Q: The target is a bacterial cytochrome c: MRGSGGRRAVTRRGAVAGRLLVLLVAALASDGAGADATAQSQIARGRALYVQYCFACHLPGSVGPELTREVLAGMGTARNLFNFIRTAMPQNAPGSLTDQEYWDILAHMLVEAGLLPAEMRPGPETADSIRLAP

The starting nanobody is: QVQLVESGGGLVQPGGSLRLSCAASRSISSSNYVGWYRQAPGKERESVASHYVGIGTFYADSVKGRFTISRDNAKNTVYLQMNSLKPEDTAVYYCTTFSFSTGEASWGQGTQVTVSS

The two are predicted to dock like this:
């Protein structure tokens, strides 16, 4: 008779602990990716809108000022910049875009000028807190 | 709120001149942007002249060399001098001001300019 019960010493307790660890890792990984993708999606939409509605008029020597870092910083806040472009731009059809389209354009302009981190999402909630400093 | 009232519009023959005035109800010395827009029947409103304090003055290609924007802060008035007028300049003309420090925008009610022989 084999007197060794050592084959049954391995319990299934490790399997339960392994499932809990996998769930915790998966939950942490998904939150960060979603926030970054949303900010990058806004910048990409803003770039497309900027090319379509803004670019030609804001070239050097064209019918509008170049949108340099210094010009954009002179607006003071993202709210002031938004209020201006929503009211006055594009020059050939002022106020013709949606508010979200203006926020998307603003995101592109500020990131391109180095005035806004690429992970930041400008909008009604952040408008007054985004200070534009050269 | 700054109230803006345009005046000086009317009927003029091609090649003629008009001077539009935009009277503000309060001081505009803090307004960093002043502009003139126009809207012809059935068309989108468009910029014709813009002045950005500290940056420069800009005109639509269709009016460059013919129109001049100016302001008189002592009179709280913005002007548009329009020379060599053409039938395609026929529109309602609107004045606007904007302050970059406060975020306040103002528009006038407009004045009609008609260029017809």
């Amino acid at each position: 008779m084999r007197g060794s019960g050592g084959r049954r010493a391995v319990t299934r307790r490790g399997a339960v602990a392994g499932r809990l660890l996998v769930l915790l890792v998966a939950a942490l990984a998904s939150d960060g990716a979603g926030a970054d993708a949303t900010a990058q999606s806004q910048i990409a939409r803003g770039r497309a809108l900027y090319v379509q509605y803004c670019f030609a008029c804001h070239l050097p020597g064209s019918v509008g000022p170049e949108l340099t870092r210094e010009v954009l910083a002179g607006m003071g806040t993202a709210r002031n910049l938004f209020n201006f472009i929503r009211t006055a731009m594009p020059q050939n059809a002022p106020g013709s875009l949606t508010d979200q389209e203006y926020w998307d354009i603003l995101a592109h302009m500020l990131v391109e000028a180095g005035l806004l981190p690429a992970e930041m999402r400008p909008g009604p909630e952040t408008a007054d807190s985004i200070r534009l400093a050269p | 709120q700054v109230q803006l009232v345009e005046s000086g519009g009317g009927l003029v023959q091609p090649g003629g001149s008009l001077r539009l005035s935009c009277a503000a109800s309060r001081s505009i010395s803090s307004s960093n942007y002043v502009g003139w827009y126009r809207q012809a029947p059935g068309k989108e409103r468009e910029s014709v002249a813009s002045h950005y304090v500290g940056i420069g003055t800009f005109y639509a290609d269709s009016v460059k060399g013919r129109f001049t924007i100016s302001r008189d802060n002592a009179k709280n008035t913005v002007y548009l001098q329009m020379n060599s007028l053409k039938p395609e300049d026929t529109a309602v003309y609107y004045c606007t001001t904007f302050s970059f420090s406060t975020g306040e925008a103002s528009w006038g009610q407009g004045t009609q300019v008609t260029v017809s022989s």

A: Every structure and binding outcome here is a computed prediction, not a measurement.

Q: Numbering sequentially along each chain, what do the nanobody edits Tyr33Phe and Gly103Ser do?

A: Together they are predicted to improve binding greatly, and this mutant becomes the parent. In CDR1, Phe33 keeps the contact with target Phe84 and adds Ala88. In CDR3, glycine offers only a backbone hydrogen bond to target Asn83, whereas serine, with its hydroxyl, bonds to both Asn80 and Asn83.

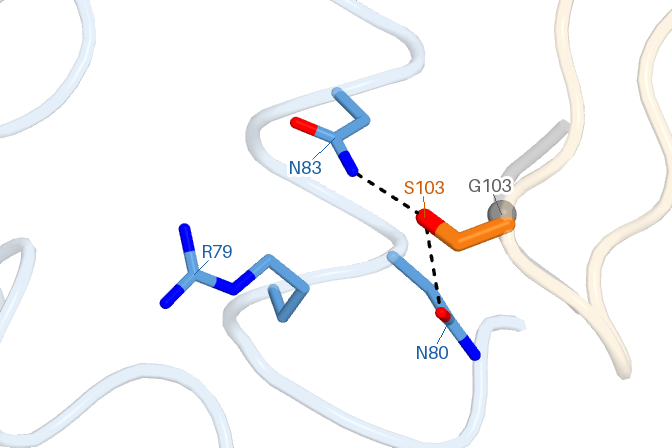
Gly103Ser, with the old residue gray, the new one orange, and target Arg79, Asn80 and Asn83 blue. Here and below, any dashes link polar atoms that lie close in one sampled model; a bond that most other predictions lack is treated as absent in the text.

Q: What about Phe58Gln with Ser103Tyr?

A: Predicted binding is far weaker, with no reliable binding arrangement. The parent's Phe58, in CDR2, lies against target Val63, Gly64 and Pro65. Losing that ring or crowding the serine's site could each be responsible.

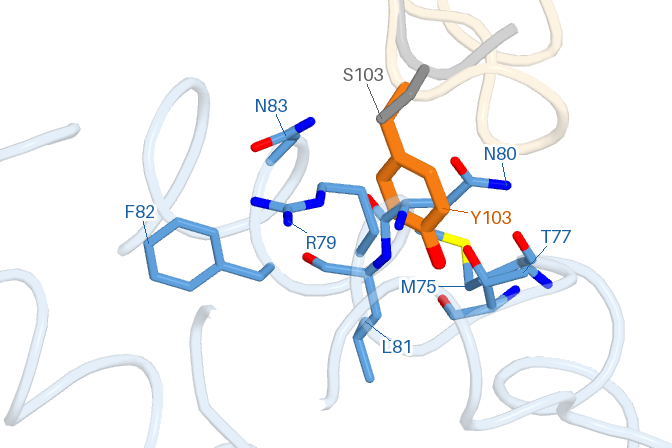
Ser103Tyr overlaid on the parent's pose, near target Arg79, Asn80 and Asn83.

Q: And Tyr59Arg with Phe100Leu?

A: Predicted binding is essentially unchanged, so the parent stays. In CDR3, Leu100 keeps the contact with target Met75 but rests against Asn80 in place of Phe84. Tyr59 only grazes target Val63, and Arg59 finds no lasting partner.

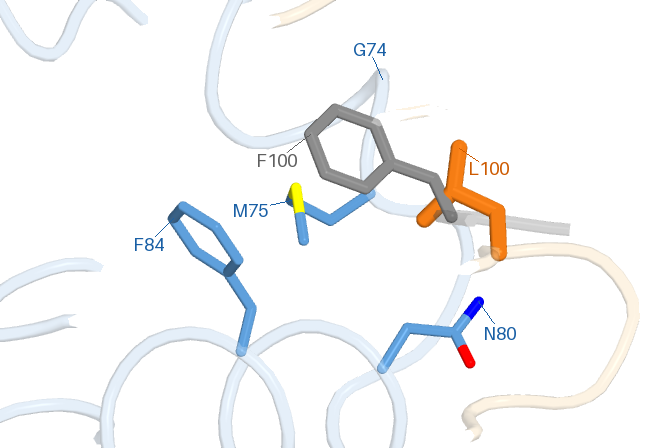
Phe100Leu beside target Met75, Asn80 and Phe84.

Q: How do Phe58Tyr and Phe98Arg fare?

A: They are predicted to destabilize the complex severely, leaving its geometry uncertain. Phe98, in CDR3, normally touches target Asn83 and Phe84. A charge may suit that spot poorly, though the added hydroxyl at binder position 58 could also matter.

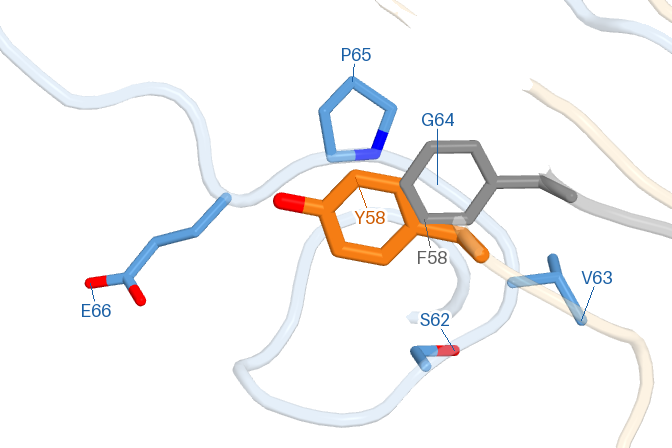
Phe58Tyr beside target Val63, Gly64 and Pro65.

Q: What does Phe100Leu do alone?

A: It is computed to be favorable and is carried into the new parent. Leucine again trades target Phe84 for Asn80 while keeping Met75. Binder Ser103 gains a backbone hydrogen bond to target Asn83, and binder Trp107 reaches target Pro94. The smaller side chain may let CDR3 settle better, a benefit that Tyr59Arg apparently offsets.

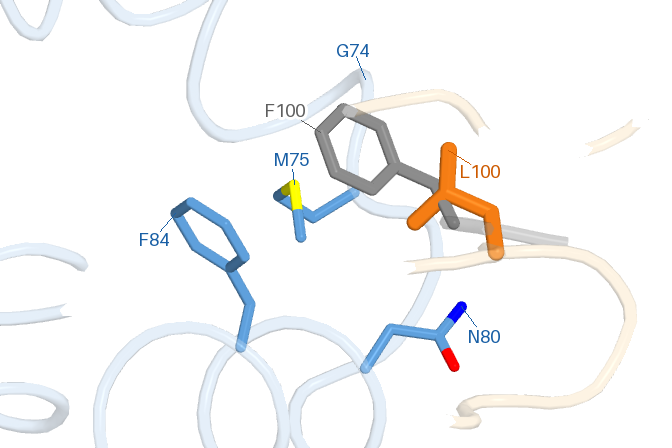
Phe100Leu with target Gly74, Met75, Asn80 and Phe84.

Q: And Leu100Asp?

A: This edit is predicted to impair binding sharply. The nanobody docks differently, with Asp100 forming a salt bridge to target Arg47 instead of touching Met75 and Asn80. The original site probably cannot compensate for stripping water from a carboxylate.

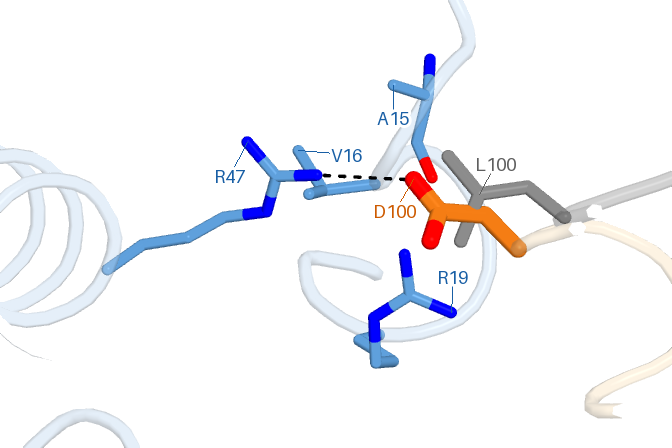
Leu100Asp with the parent overlaid on the new pose, near target Arg19 and Arg47.

Q: What about Leu100Ser?

A: The computed effect is about neutral, and leucine stays. Serine keeps the contacts with target Met75 and Asn80 and adds a backbone hydrogen bond to Asn80, while binder Phe98 also reaches Met75. A large hydrophobic side chain thus seems unnecessary here.

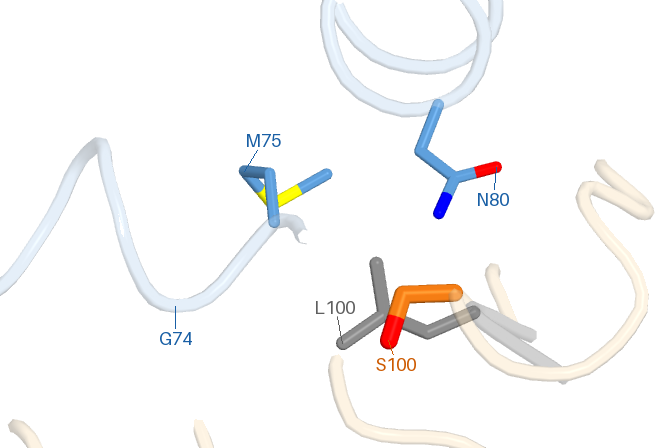
Leu100Ser beside target Gly74, Met75 and Asn80.

Q: What happens with Ile55Lys and Tyr59Leu?

A: Predicted binding is much weaker, and no dependable pose emerges. In the parent's CDR2, Ile55 makes a nonpolar contact with target Val71, while Tyr59 hardly meets the target. Placing a charge beside that valine is a plausible cause, but neither edit is isolated.

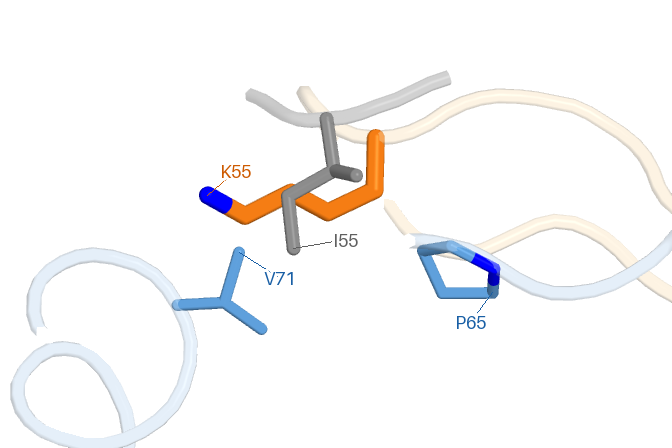
Ile55Lys near target Pro65 and Val71.

Q: And Phe33Val with Tyr59Leu?

A: The pair is computed to be highly unfavorable. Val33 still touches target Phe84 but loses Ala88, and binder Trp107 loses target Thr87. Leu59 brushes target Val63 just as tyrosine does. Valine may be too short to replace the ring, although Tyr59Leu could contribute.

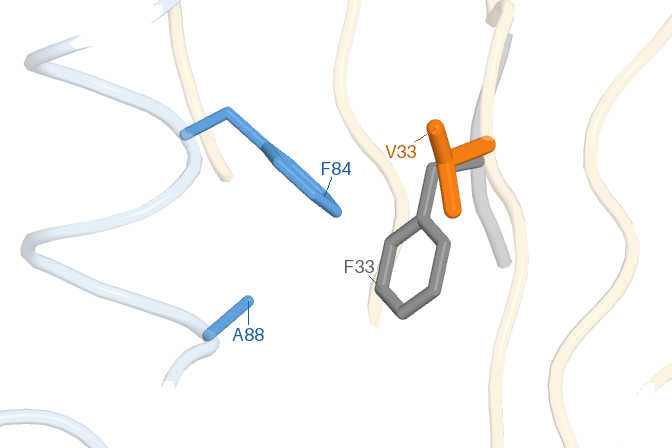
Phe33Val beside target Phe84 and Ala88.

Q: How about Tyr59Leu with Phe98Arg?

A: These edits are predicted to destabilize the complex greatly, and the nanobody cannot be placed with confidence. The parent's Phe98 sits against target Asn80, Asn83 and Phe84, where a flexible, charged arginine may fit badly. Its effect cannot be separated from that of Tyr59Leu.

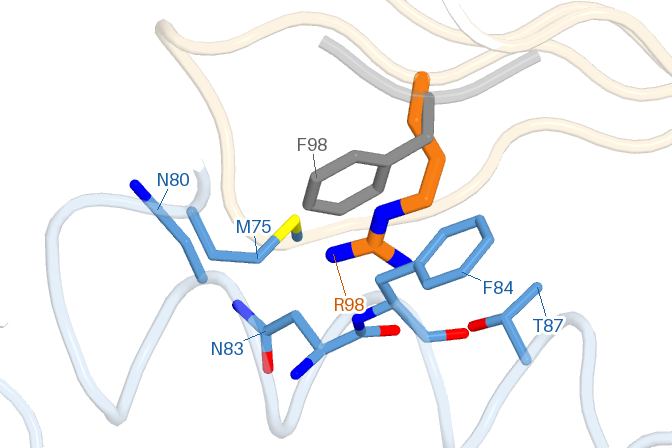
Phe98Arg overlaid on the parent's pose, near target Asn80, Asn83 and Phe84.

Q: What do Tyr52Phe and Phe98Met do?

A: They are predicted to impair binding severely. In the parent, Tyr52 of CDR2 touches target Pro65 and shares target Phe84 with Phe98. Either the lost hydroxyl or the lost ring may matter, but without a trustworthy pose, contacts cannot say which.

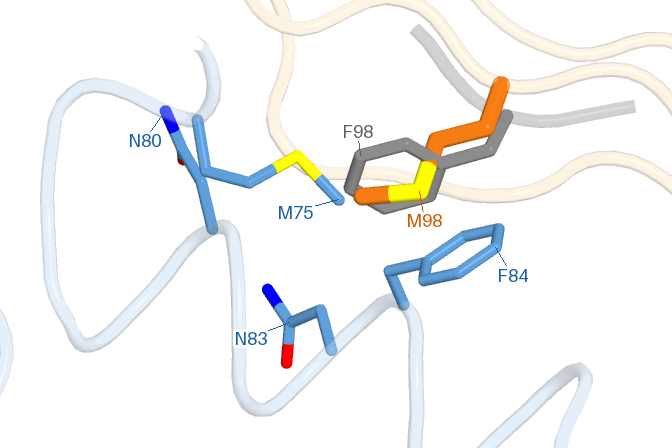
Phe98Met among target Met75, Asn80, Asn83 and Phe84.

Q: And Phe58Leu?

A: Predicted binding is far weaker. Leucine retains target Val63 but gives up Gly64 and Pro65. Binder Tyr52 also loses Pro65, binder Ile55 shifts from target Val71 to Pro65, and binder Trp107 loses target Pro94. A broad, flat ring seems to cover this loop in a way that a branched side chain cannot.

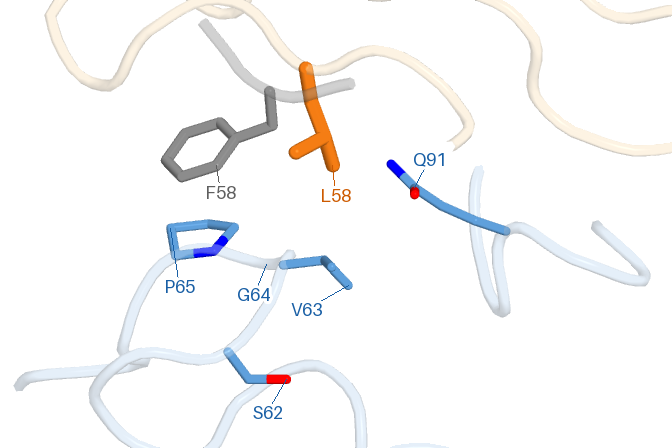
Phe58Leu beside target Val63, Gly64 and Pro65.

Q: What about restoring two starting residues, with Phe33Tyr and Ser103Gly?

A: That is computed to be strongly unfavorable. Tyr33 keeps target Phe84 but loses Ala88. Gly103 retains only the backbone hydrogen bond to target Asn83, without the serine's additional bonds to both asparagines.

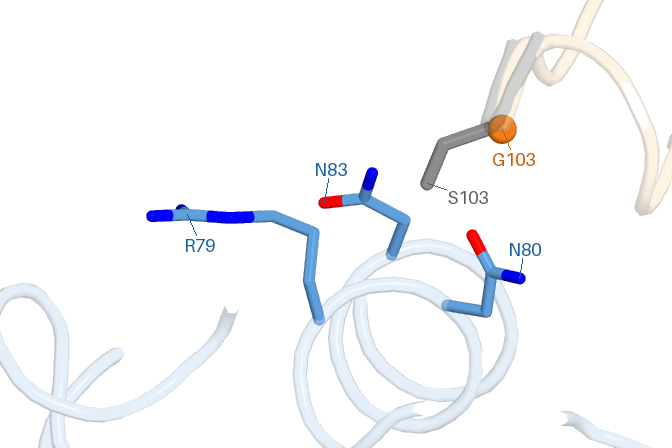
Ser103Gly near target Arg79, Asn80 and Asn83.

Q: How does Tyr52Trp fare?

A: It is predicted to impair binding. Tryptophan keeps target Phe84 but swaps Pro65 for Met75. Binder Ile55, Phe58 and Trp107 lose target Val71, Val63 and Pro94, respectively, suggesting that the larger ring nudges the interface out of place.

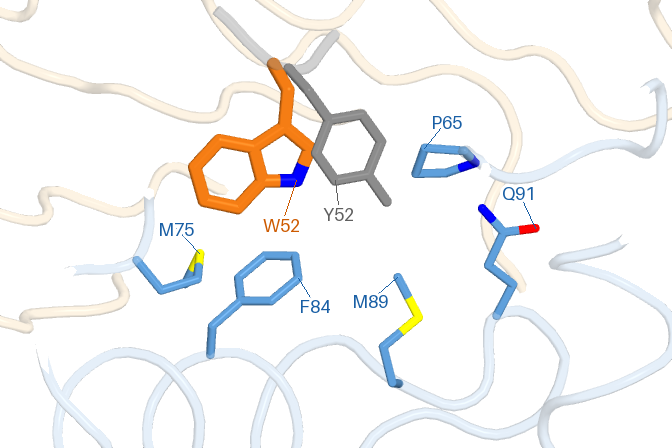
Tyr52Trp among target Pro65, Met75 and Phe84.

Q: And Ser103Gly by itself?

A: Predicted binding is much weaker, with no convincing pose. This isolates the serine's importance in the parent. Its hydrogen bonds to target Asn80 and Asn83 are the likely reason, though glycine may also loosen CDR3.

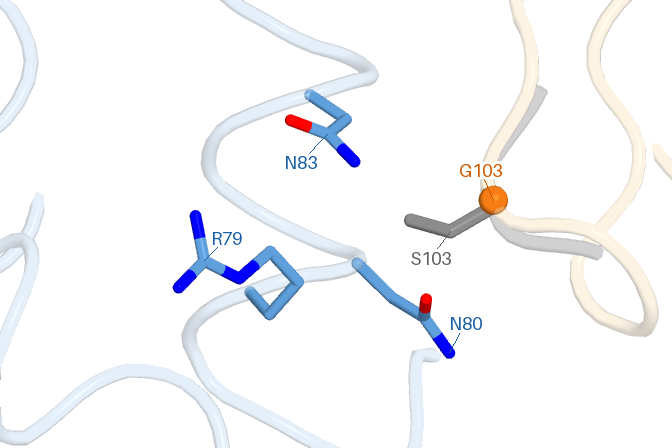
Ser103Gly beside target Arg79, Asn80 and Asn83.

Q: Which design is best overall?

A: The one carrying Tyr33Phe, Phe100Leu and Gly103Ser, with a confidently modelled interface and far stronger predicted binding than the start: QVQLVESGGGLVQPGGSLRLSCAASRSISSSNFVGWYRQAPGKERESVASHYVGIGTFYADSVKGRFTISRDNAKNTVYLQMNSLKPEDTAVYYCTTFSLSTSEASWGQGTQVTVSS

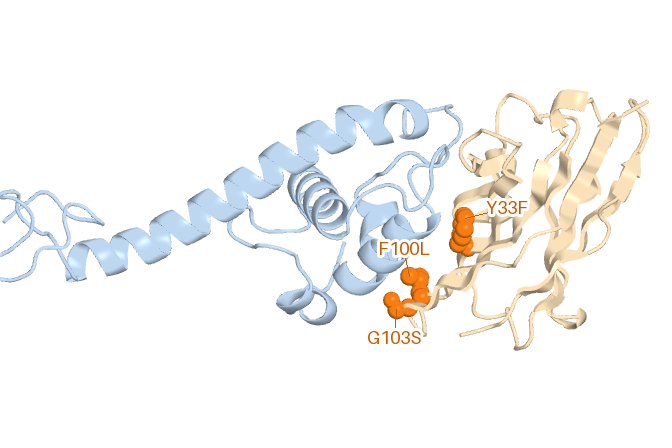
The final complex, with the target pale blue, the binder pale orange and the changed side chains as orange spheres.

Q: What does this target want from a binder?

A: The predictions favor aromatic rings at binder positions 33, 52 and 98 around target Phe84, Phe58 across the target's Val63 to Pro65 loop, and nonpolar Ile55 against target Val71. The evidence for positions 33, 55 and 98 comes only from paired edits. In CDR3, they favor a small hydrogen-bonding serine at 103, facing target Asn80 and Asn83, and an uncharged residue smaller than phenylalanine at 100, either leucine or serine. Framework residues Tyr37, Ser47 and Trp107 also meet the target, at Ala88, Gln91 and Thr87 respectively, but no mutant tests them.

The predictions argue against aspartate at binder position 100, glycine at 103, leucine at 58 and tryptophan at 52, and, less certainly, against a positive charge at 55 or 98.